# A nanobody against an anti-sigma factor antagonist

The starting design was a 118-residue nanobody, modelled with its CDR3 against the helices of an anti-sigma factor antagonist from Micromonosporaceae. Every structure and effect described here was predicted, not measured.

Target: MELLLSSEQGHDCTIVAVTGDLDLSTSHQLRRRLQTAIEEGARQVVVDLGGVGFMDSSALGMLVVTFKQLRNLGGRLCLAAPRGITRTVIEITAVDKAIDVYDTVAEAEASAAGR

Starting nanobody: EVQLQESGGGLVQAGGSLRLSCAASGSISSSYSMGWYRQAPGKQREVVAVIGSDGRAAYVDSVKGRFTISRDNAKNTVYLQMNSLKPEDTAVYYCNVFDVARAGLFEWGKGTLVTVSS

A model of the two together, with the target as the first chain:
């Protein structure tokens, strides 16, 4: 399995878009991209899940660790556009109670623009 | 830390049923989720079902209607009832725990083998 990853500069944030399945075999690719963004100075990070067909708890664990890393640096991580079973898994694992989740990337960007 | 122990695997004929159990012990919060994954020979491990502390469940399409995940929170135990088993369900089945409150704690059991004969 392979992920397709892209990064772009949004309004006052960095948007990392993910396409593919996020699971035990692929989540390290996203983790590395997020770490690179943080090393390059990103502090407001949106993970766009609109292209994610499936996500398991291993990927969510990595996202929670990254969320806490960014919070400790004075930034934040949020999730955008989860759909179908991906959204259900986020809710079942209670990740949505720890990390902000937006229905769209535009809404996630708007939340960053208030700073 | 957290330990997971699966049981209930074995050999069964196609069309048959098995019930898997997985007990969690150690430090976990009151809001952890549990799941079942499987790994067939020569394949990567894949999710089968996830269940939250409130009992909500999600399933991969290939098992919907045939498998049921459930849990007993008093025993920290998750179950997988597998009905209408097919040879393609043959795999090692692993349980896991995920605890968002403990920095996304993610732990695996040792696995239990399910073999479905034609």
């Amino acid at each position: 399995m392979e992920l397709l990853l892209s990064s772009e500069q949004g309004h006052d944030c960095t948007i990392v878009a993910v396409t593919g399945d996020l699971d035990l075999s692929t989540s390290h690719q996203l983790r590395r991209r997020l770490q690179t963004a943080i090393e390059e100075g990103a502090r407001q990070v949106v993970v766009d899940l609109g292209g994610v067909g499936f996500m398991d708890s291993s990927a969510l664990g990595m996202l929670v660790v990254t969320f806490k890393q960014l919070r400790n640096l004075g930034g934040r991580l949020c999730l955008a556009a989860p759909r179908g079973i991906t959204r259900t898994v986020i809710e079942i694992t209670a990740v949505d109670k720890a990390i902000d989740v937006y229905d769209t990337v535009a809404e996630a960007e708007a939340s960053a623009a208030g700073r | 830390e957290v330990q997971l122990q699966e049981s209930g695997g074995g050999l069964v004929q196609a069309g048959g049923s098995l019930r898997l159990s997985c007990a969690a012990s150690g430090s976990i919060s009151s809001s952890y989720s549990m799941g079942w994954y499987r790994q067939a020979p020569g394949k990567q491990r894949e999710v089968v079902a996830v269940i939250g502390s409130d009992g909500r469940a999600a399933y991969v399409d290939s098992v919907k209607g045939r498998f049921t995940i459930s849990r007993d929170n008093a025993k920290n135990t998750v179950y997988l009832q597998m009905n209408s088993l097919k040879p393609e369900d043959t795999a090692v089945y692993y349980c896991n725990v995920f605890d968002v409150a403990r920095a996304g704690l993610f732990e695996w059991g040792k696995g239990t083998l399910v073999t479905v004969s034609s």

Numbering runs sequentially along each chain, without an antibody scheme. The binder's F98, V100 and F106 in CDR3 covered a largely nonpolar target patch around S57, G61, T93 and V95. Its CDR1 residue S33 rested on target T93, and R56 in CDR2 formed a salt bridge with target E91. Framework residues Y37, V47 and W108 met target D56, F54 and L24, respectively.

Each design was built on and compared with the best so far, called the reference. All substitutions were in the binder.

## CDR3 and the neighboring loops

The first substitution, F106→S, removed a CDR3 ring that lay on target S57 and S58. The design ranked level with the reference and was not kept. Serine hydrogen-bonded to target S57, while binder W108 lost its packing on target L24. The polar contact may have compensated for the lost surface.

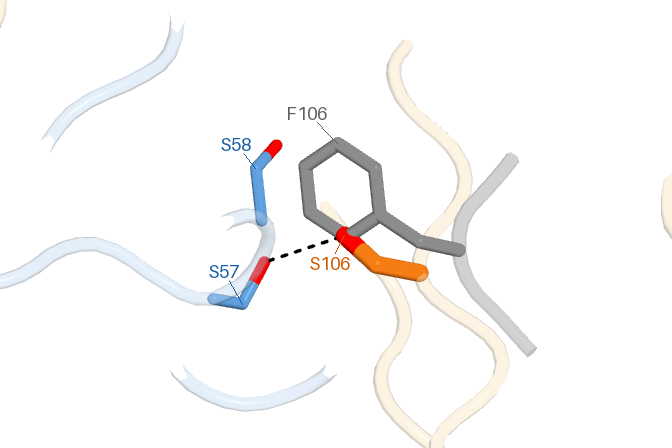
F106→S near target S57 and S58, with the old side chain gray, the new one orange and target residues blue. Throughout, dashed lines are the polar contacts of just the one model drawn; the text goes by what most predictions agree on, which may be fewer bonds.

G52→K + Y59→M changed two CDR2 residues that grazed target I92 and I85, respectively. Binding became far less likely, by the model, and no reliable pose emerged. A long, charged lysine may not have fitted where glycine had been, though the loss of tyrosine could also have mattered.

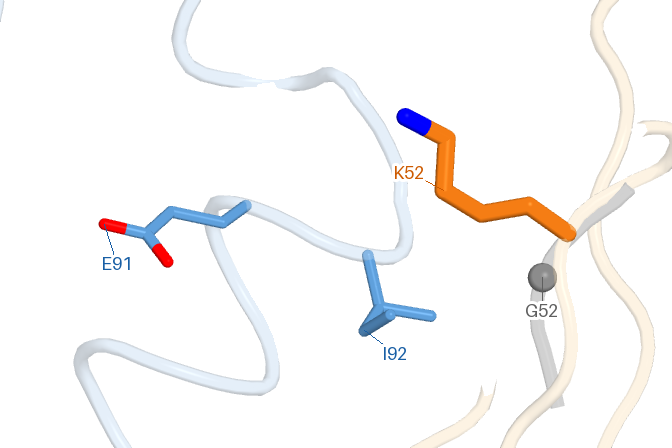
G52→K with target E91 and I92.

F98→K + F106→G replaced both CDR3 phenylalanines. F98 had covered target S57, L60, G61, T93 and V95, and F106 had covered S57 and S58. This design ranked far lower and could not be placed with confidence. Burying a charge in a mostly nonpolar patch while removing the neighboring ring was probably costly.

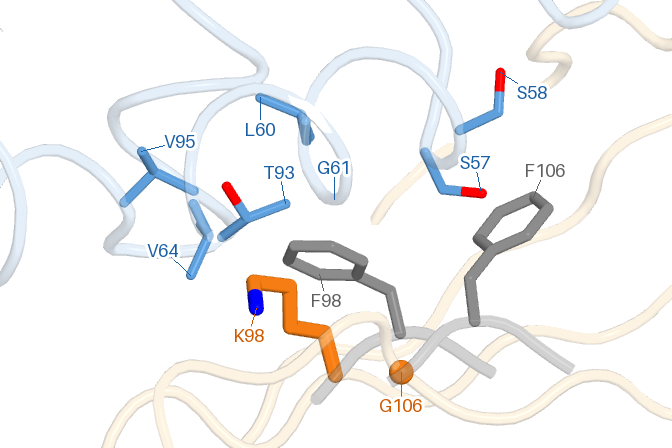
F98→K + F106→G with target S57, S58, L60, G61, T93 and V95.

F98→M + F106→L exchanged the same rings, over the same target patch, for aliphatic side chains. Predicted binding was about as likely as before, and the reference stayed. M98 packed against target L60, T93 and V95, and L106 against S57 and S58, although binder V100 left target A94. Nonpolar bulk apparently sufficed without aromatic rings.

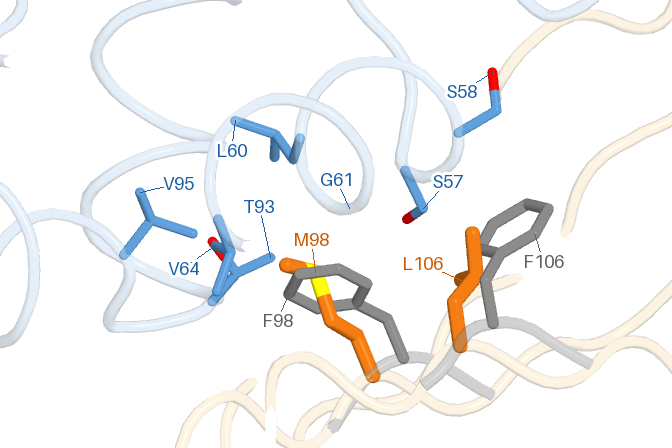
F98→M + F106→L with target S57, S58, L60, T93 and V95.

In S33→E + A57→V, the CDR1 serine had rested on target T93 and the CDR2 alanine had brushed target I92. The pair ranked lower. E33 still packed on T93, and V57 only skimmed target T88 and I92. These contacts did not explain the decline, though a carboxylate may have been awkward to shield from water.

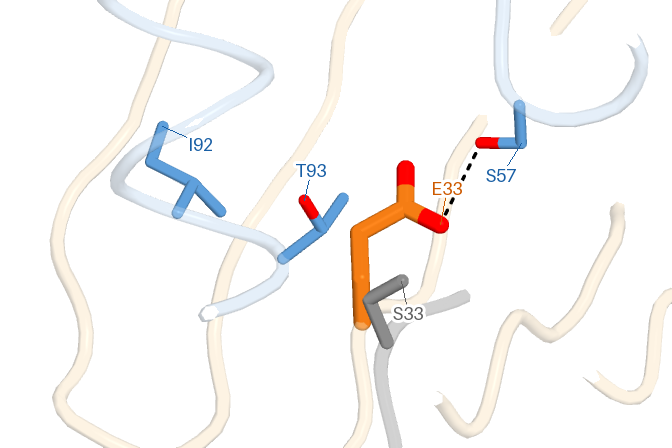
S33→E with target S57, I92 and T93.

S31→L + F98→L combined a CDR1 position lacking steady contact with the central ring over target S57, L60, G61, T93 and V95. By the model, this design was far more likely to bind, and it became the reference. L31 grazed target K97, and L98 packed against target S57, G61 and T93. Binder Y37 gained packing on target L24 and a hydrogen bond to the S58 backbone. The smaller residue at 98 may have let the framework settle closer, but neither substitution was tested alone.

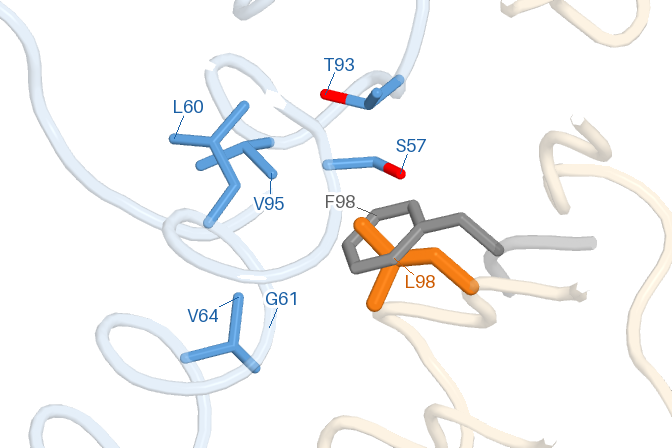
F98→L with target S57, L60, G61, T93 and V95.

G52→Q + R56→S altered the CDR2 glycine beside target I92 and the arginine that packed on I92 and paired with target E91. The ranking fell steeply, with no dependable pose. Serine could not supply the salt bridge, and glutamine may have crowded the loop.

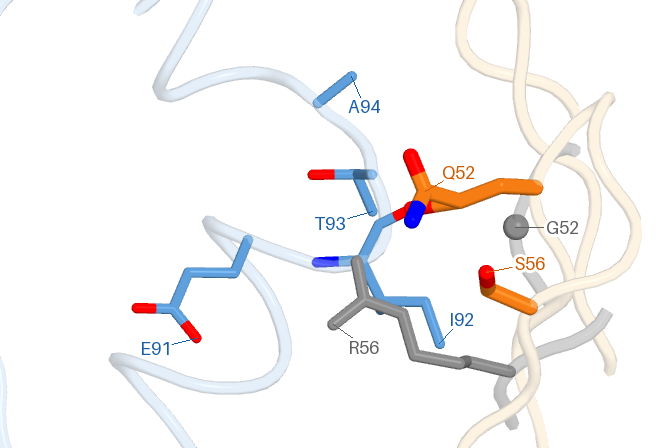
G52→Q + R56→S with target E91, I92, T93 and A94.

A58→E + L98→Y changed a CDR2 alanine near target I85 and I92, along with the leucine on target S57, G61 and T93. The model found binding far less likely and gave no convincing placement. A charge beside two isoleucines or a bulky, polar-tipped ring in the central patch could each have been responsible.

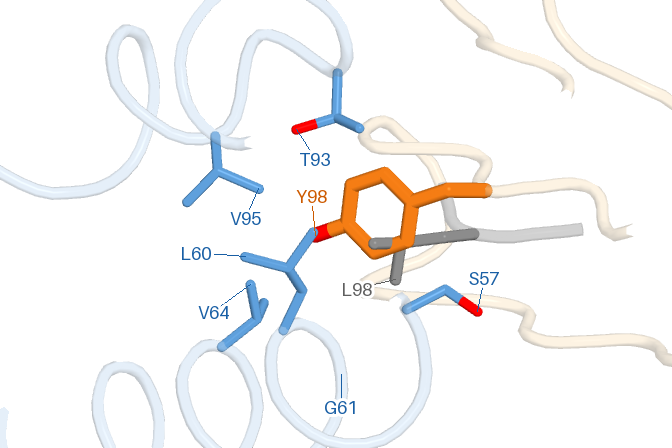
L98→Y with target S57, L60, G61, T93 and V95.

## The CDR3 tip and the central patch

A101→G + R102→K changed two residues at the CDR3 tip that lightly touched target K68. The design ranked higher and became the reference. Neither new residue made steady contact, but binder N96 gained a hydrogen bond to target S57. The benefit may have been indirect, through a more adaptable loop.

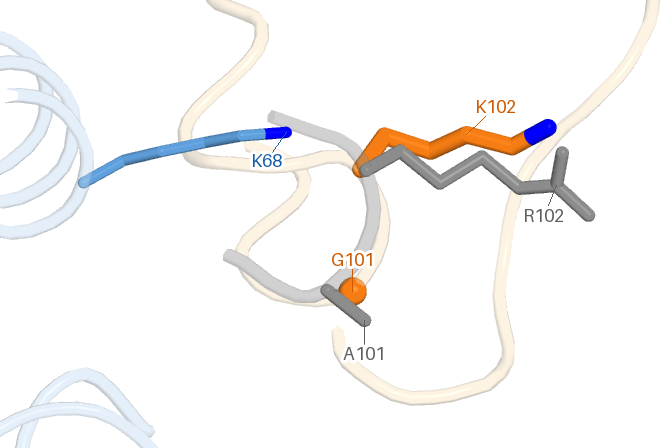
A101→G + R102→K with target K68.

V100→Y + G104→L enlarged a valine packed on target V95 and a glycine skimming target G61, V64 and V65. The result ranked far lower. Y100 met target T93 and A94, and L104 met V64, but the pose shifted. Binder Y37 lost its packing on target L24 and its hydrogen bonds to D56 and S58, suggesting that the added bulk displaced the framework.

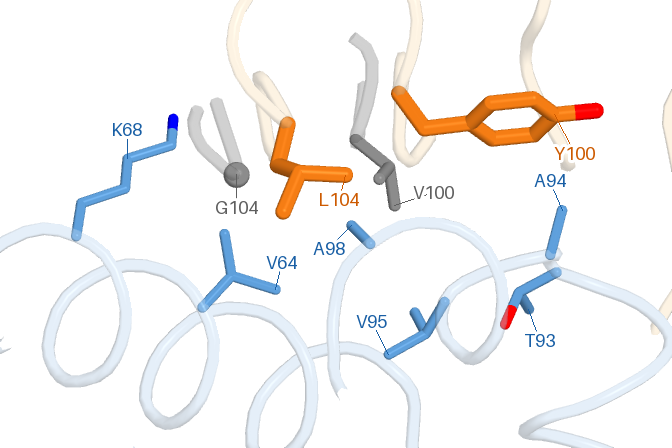
V100→Y + G104→L with target V64, K68, T93, A94 and V95.

V50→L + I51→L involved two CDR2 residues, the first packed on target I92 and the second just reaching it. The ranking hardly moved, and the pair was not carried forward. L50 added contact with target T93, while L51 remained peripheral. Binder L98 gained target L60, and Y37 gained a hydrogen bond to target S57 as N96 lost one. These conservative changes seemed to trade contacts without net benefit.

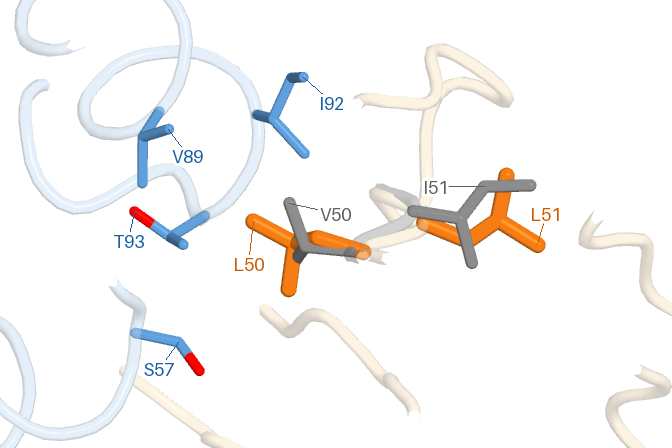
V50→L + I51→L with target S57, V89, I92 and T93.

L98→T + V100→F shrank the residue on target S57, G61 and T93 and enlarged the one on target V95. Predicted binding became far less likely. T98 hydrogen-bonded to target S57, while F100 spread over target L60, V64, T93 and V95 and bonded through its backbone to K68. Yet binder Y37 again lost its hold on target L24, D56 and S58, gaining only a backbone bond to S57. The extra loop contacts apparently did not make up for this.

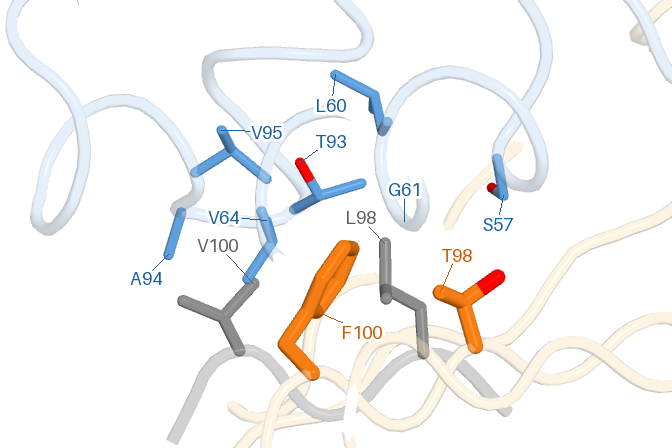
L98→T + V100→F with target S57, L60, V64, T93 and V95.

L31→N + L98→F replaced the leucine grazing target A94 and K97 and the one on target S57, G61 and T93. The design ranked far below the reference. N31 only brushed A94, and F98 added target L60 and V95. Binder Y37 underwent the same exchange as in the previous design, so the ring may have prevented close seating, although the loss of L31 could have contributed.

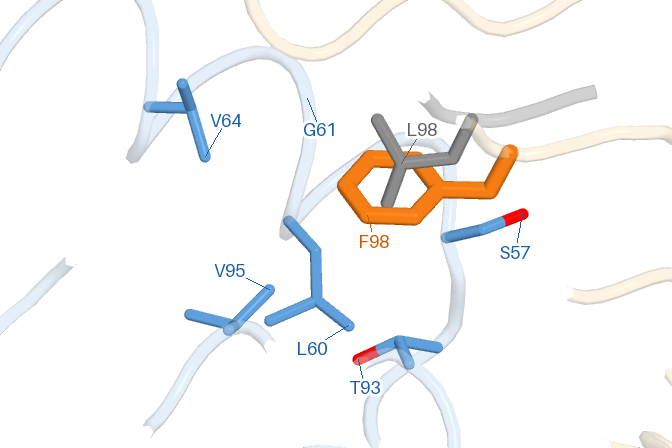
L98→F with target S57, L60, G61, T93 and V95.

A103→G removed a single CDR3 methyl group from a residue lightly touching target V64, V65 and K68. This design was more likely to bind, by the model, and became the reference. Glycine kept the same light contacts, which left the gain unexplained. Its backbone freedom may have eased the turn.

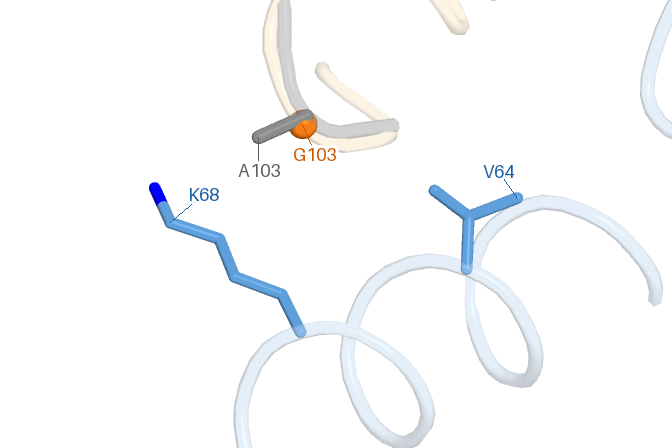
A103→G with target V64 and K68.

## CDR2, CDR1 and position 98

G52→D placed an acid at the CDR2 glycine bordering target I92. The design ranked far lower, with no trustworthy pose. Here the effect belonged to one substitution. Together with the lysine and glutamine designs, it suggested a need for glycine's small size or backbone geometry, whatever the replacement's charge.

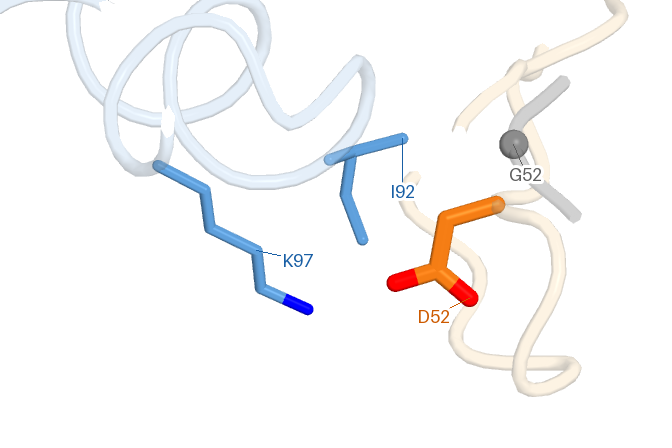
G52→D with target I92 and K97.

S33→N + L98→F changed the serine on target T93 and the leucine, which now covered target S57, L60, G61 and T93. The model rated binding far less likely. N33 added a hydrogen bond to the T93 backbone, and F98 reached target V64 and V95 but left S57. Binder L31 lost its packing on target A94, so either larger side chain may have disturbed the fit of CDR1.

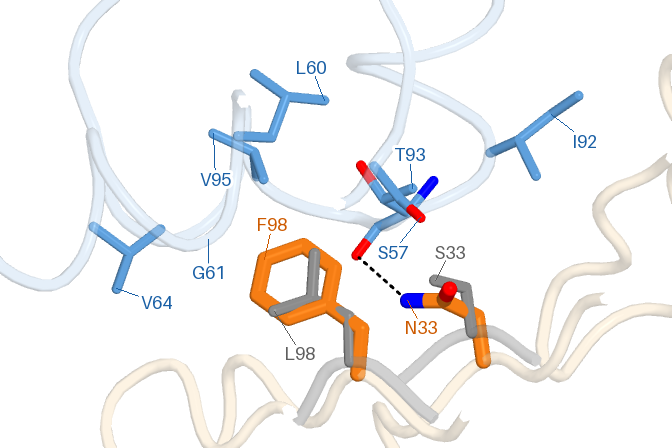
S33→N + L98→F with target S57, L60, I92, T93 and V95.

L31→S + L98→F restored two starting residues. L31 had by now packed on target A94 and K97, and L98 lay in the central patch. A large drop in rank followed. S31 made no steady contact, and although F98 reached target V95, binder Y37 lost target L24 and its bond to S58. This mirrored the earlier gain and supported the value of the leucines as a pair.

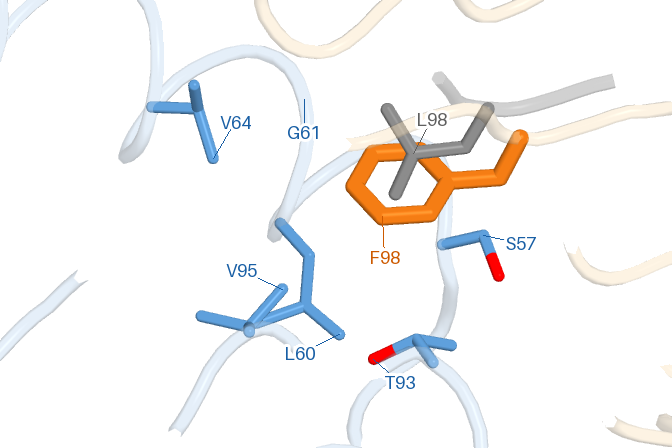
L98→F with target S57, L60, G61, T93 and V95.

L98→F + F106→N changed the leucine on target S57, L60, G61 and T93 and the ring on target S57 and S58. This design also ranked far lower. N106 hydrogen-bonded to target S57, and F98 traded G61 for V95. Despite some new packing elsewhere, binder L31 left target A94 and K97, and Y37 left L24. Since serine had been tolerated at 106 in the starting design, F98 was the likelier cause.

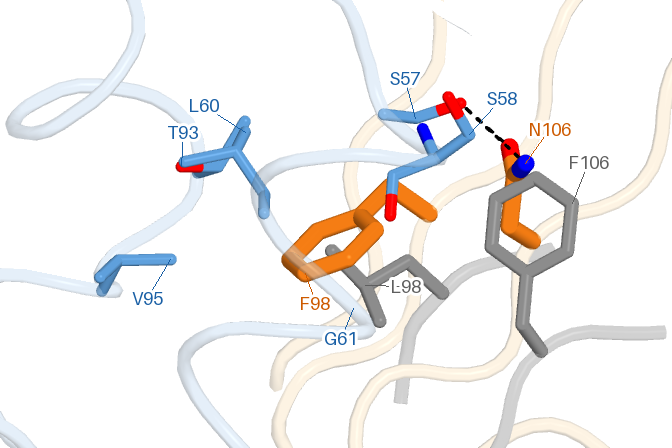
L98→F + F106→N with target S57, S58, L60, T93 and V95.

## The whole interface

The best design carried S31→L + F98→L + A101→G + R102→K + A103→G. It ranked far above the start, with a confidently predicted interface.

Final nanobody: EVQLQESGGGLVQAGGSLRLSCAASGSISSLYSMGWYRQAPGKQREVVAVIGSDGRAAYVDSVKGRFTISRDNAKNTVYLQMNSLKPEDTAVYYCNVLDVGKGGLFEWGKGTLVTVSS

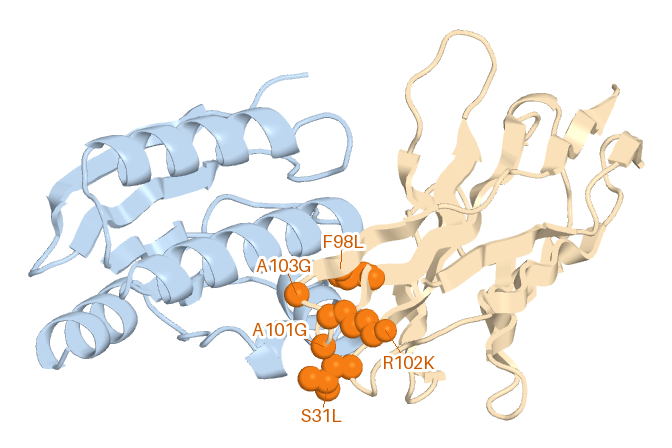
The final complex, with the target pale blue, the binder pale orange and side chains differing from the start as orange spheres.

The predictions favored a medium-sized aliphatic residue, leucine, at binder position 98 over target S57, L60, G61 and T93. They paired it with nonpolar L31 on target A94 and K97, small S33 on T93 and compact V100 on V95. The preferred framework fit had binder Y37 packed on target L24 and hydrogen-bonded to D56 and S58, with V47 and V60 covering target F54.

In CDR2, the favored arrangement kept glycine at 52, an aliphatic residue at 50 against target I92 and positive R56 paired with target E91. The CDR3 tip did best with glycines at 101 and 103, while position 106 appeared more permissive.

The model argued against polar or charged side chains at 52 and, from paired substitutions only, against rings or polar residues at 98, bulk at 100 and 104, and acids at 33 and 58. Above all, it disfavored extra local contacts that came at the expense of Y37 or L31.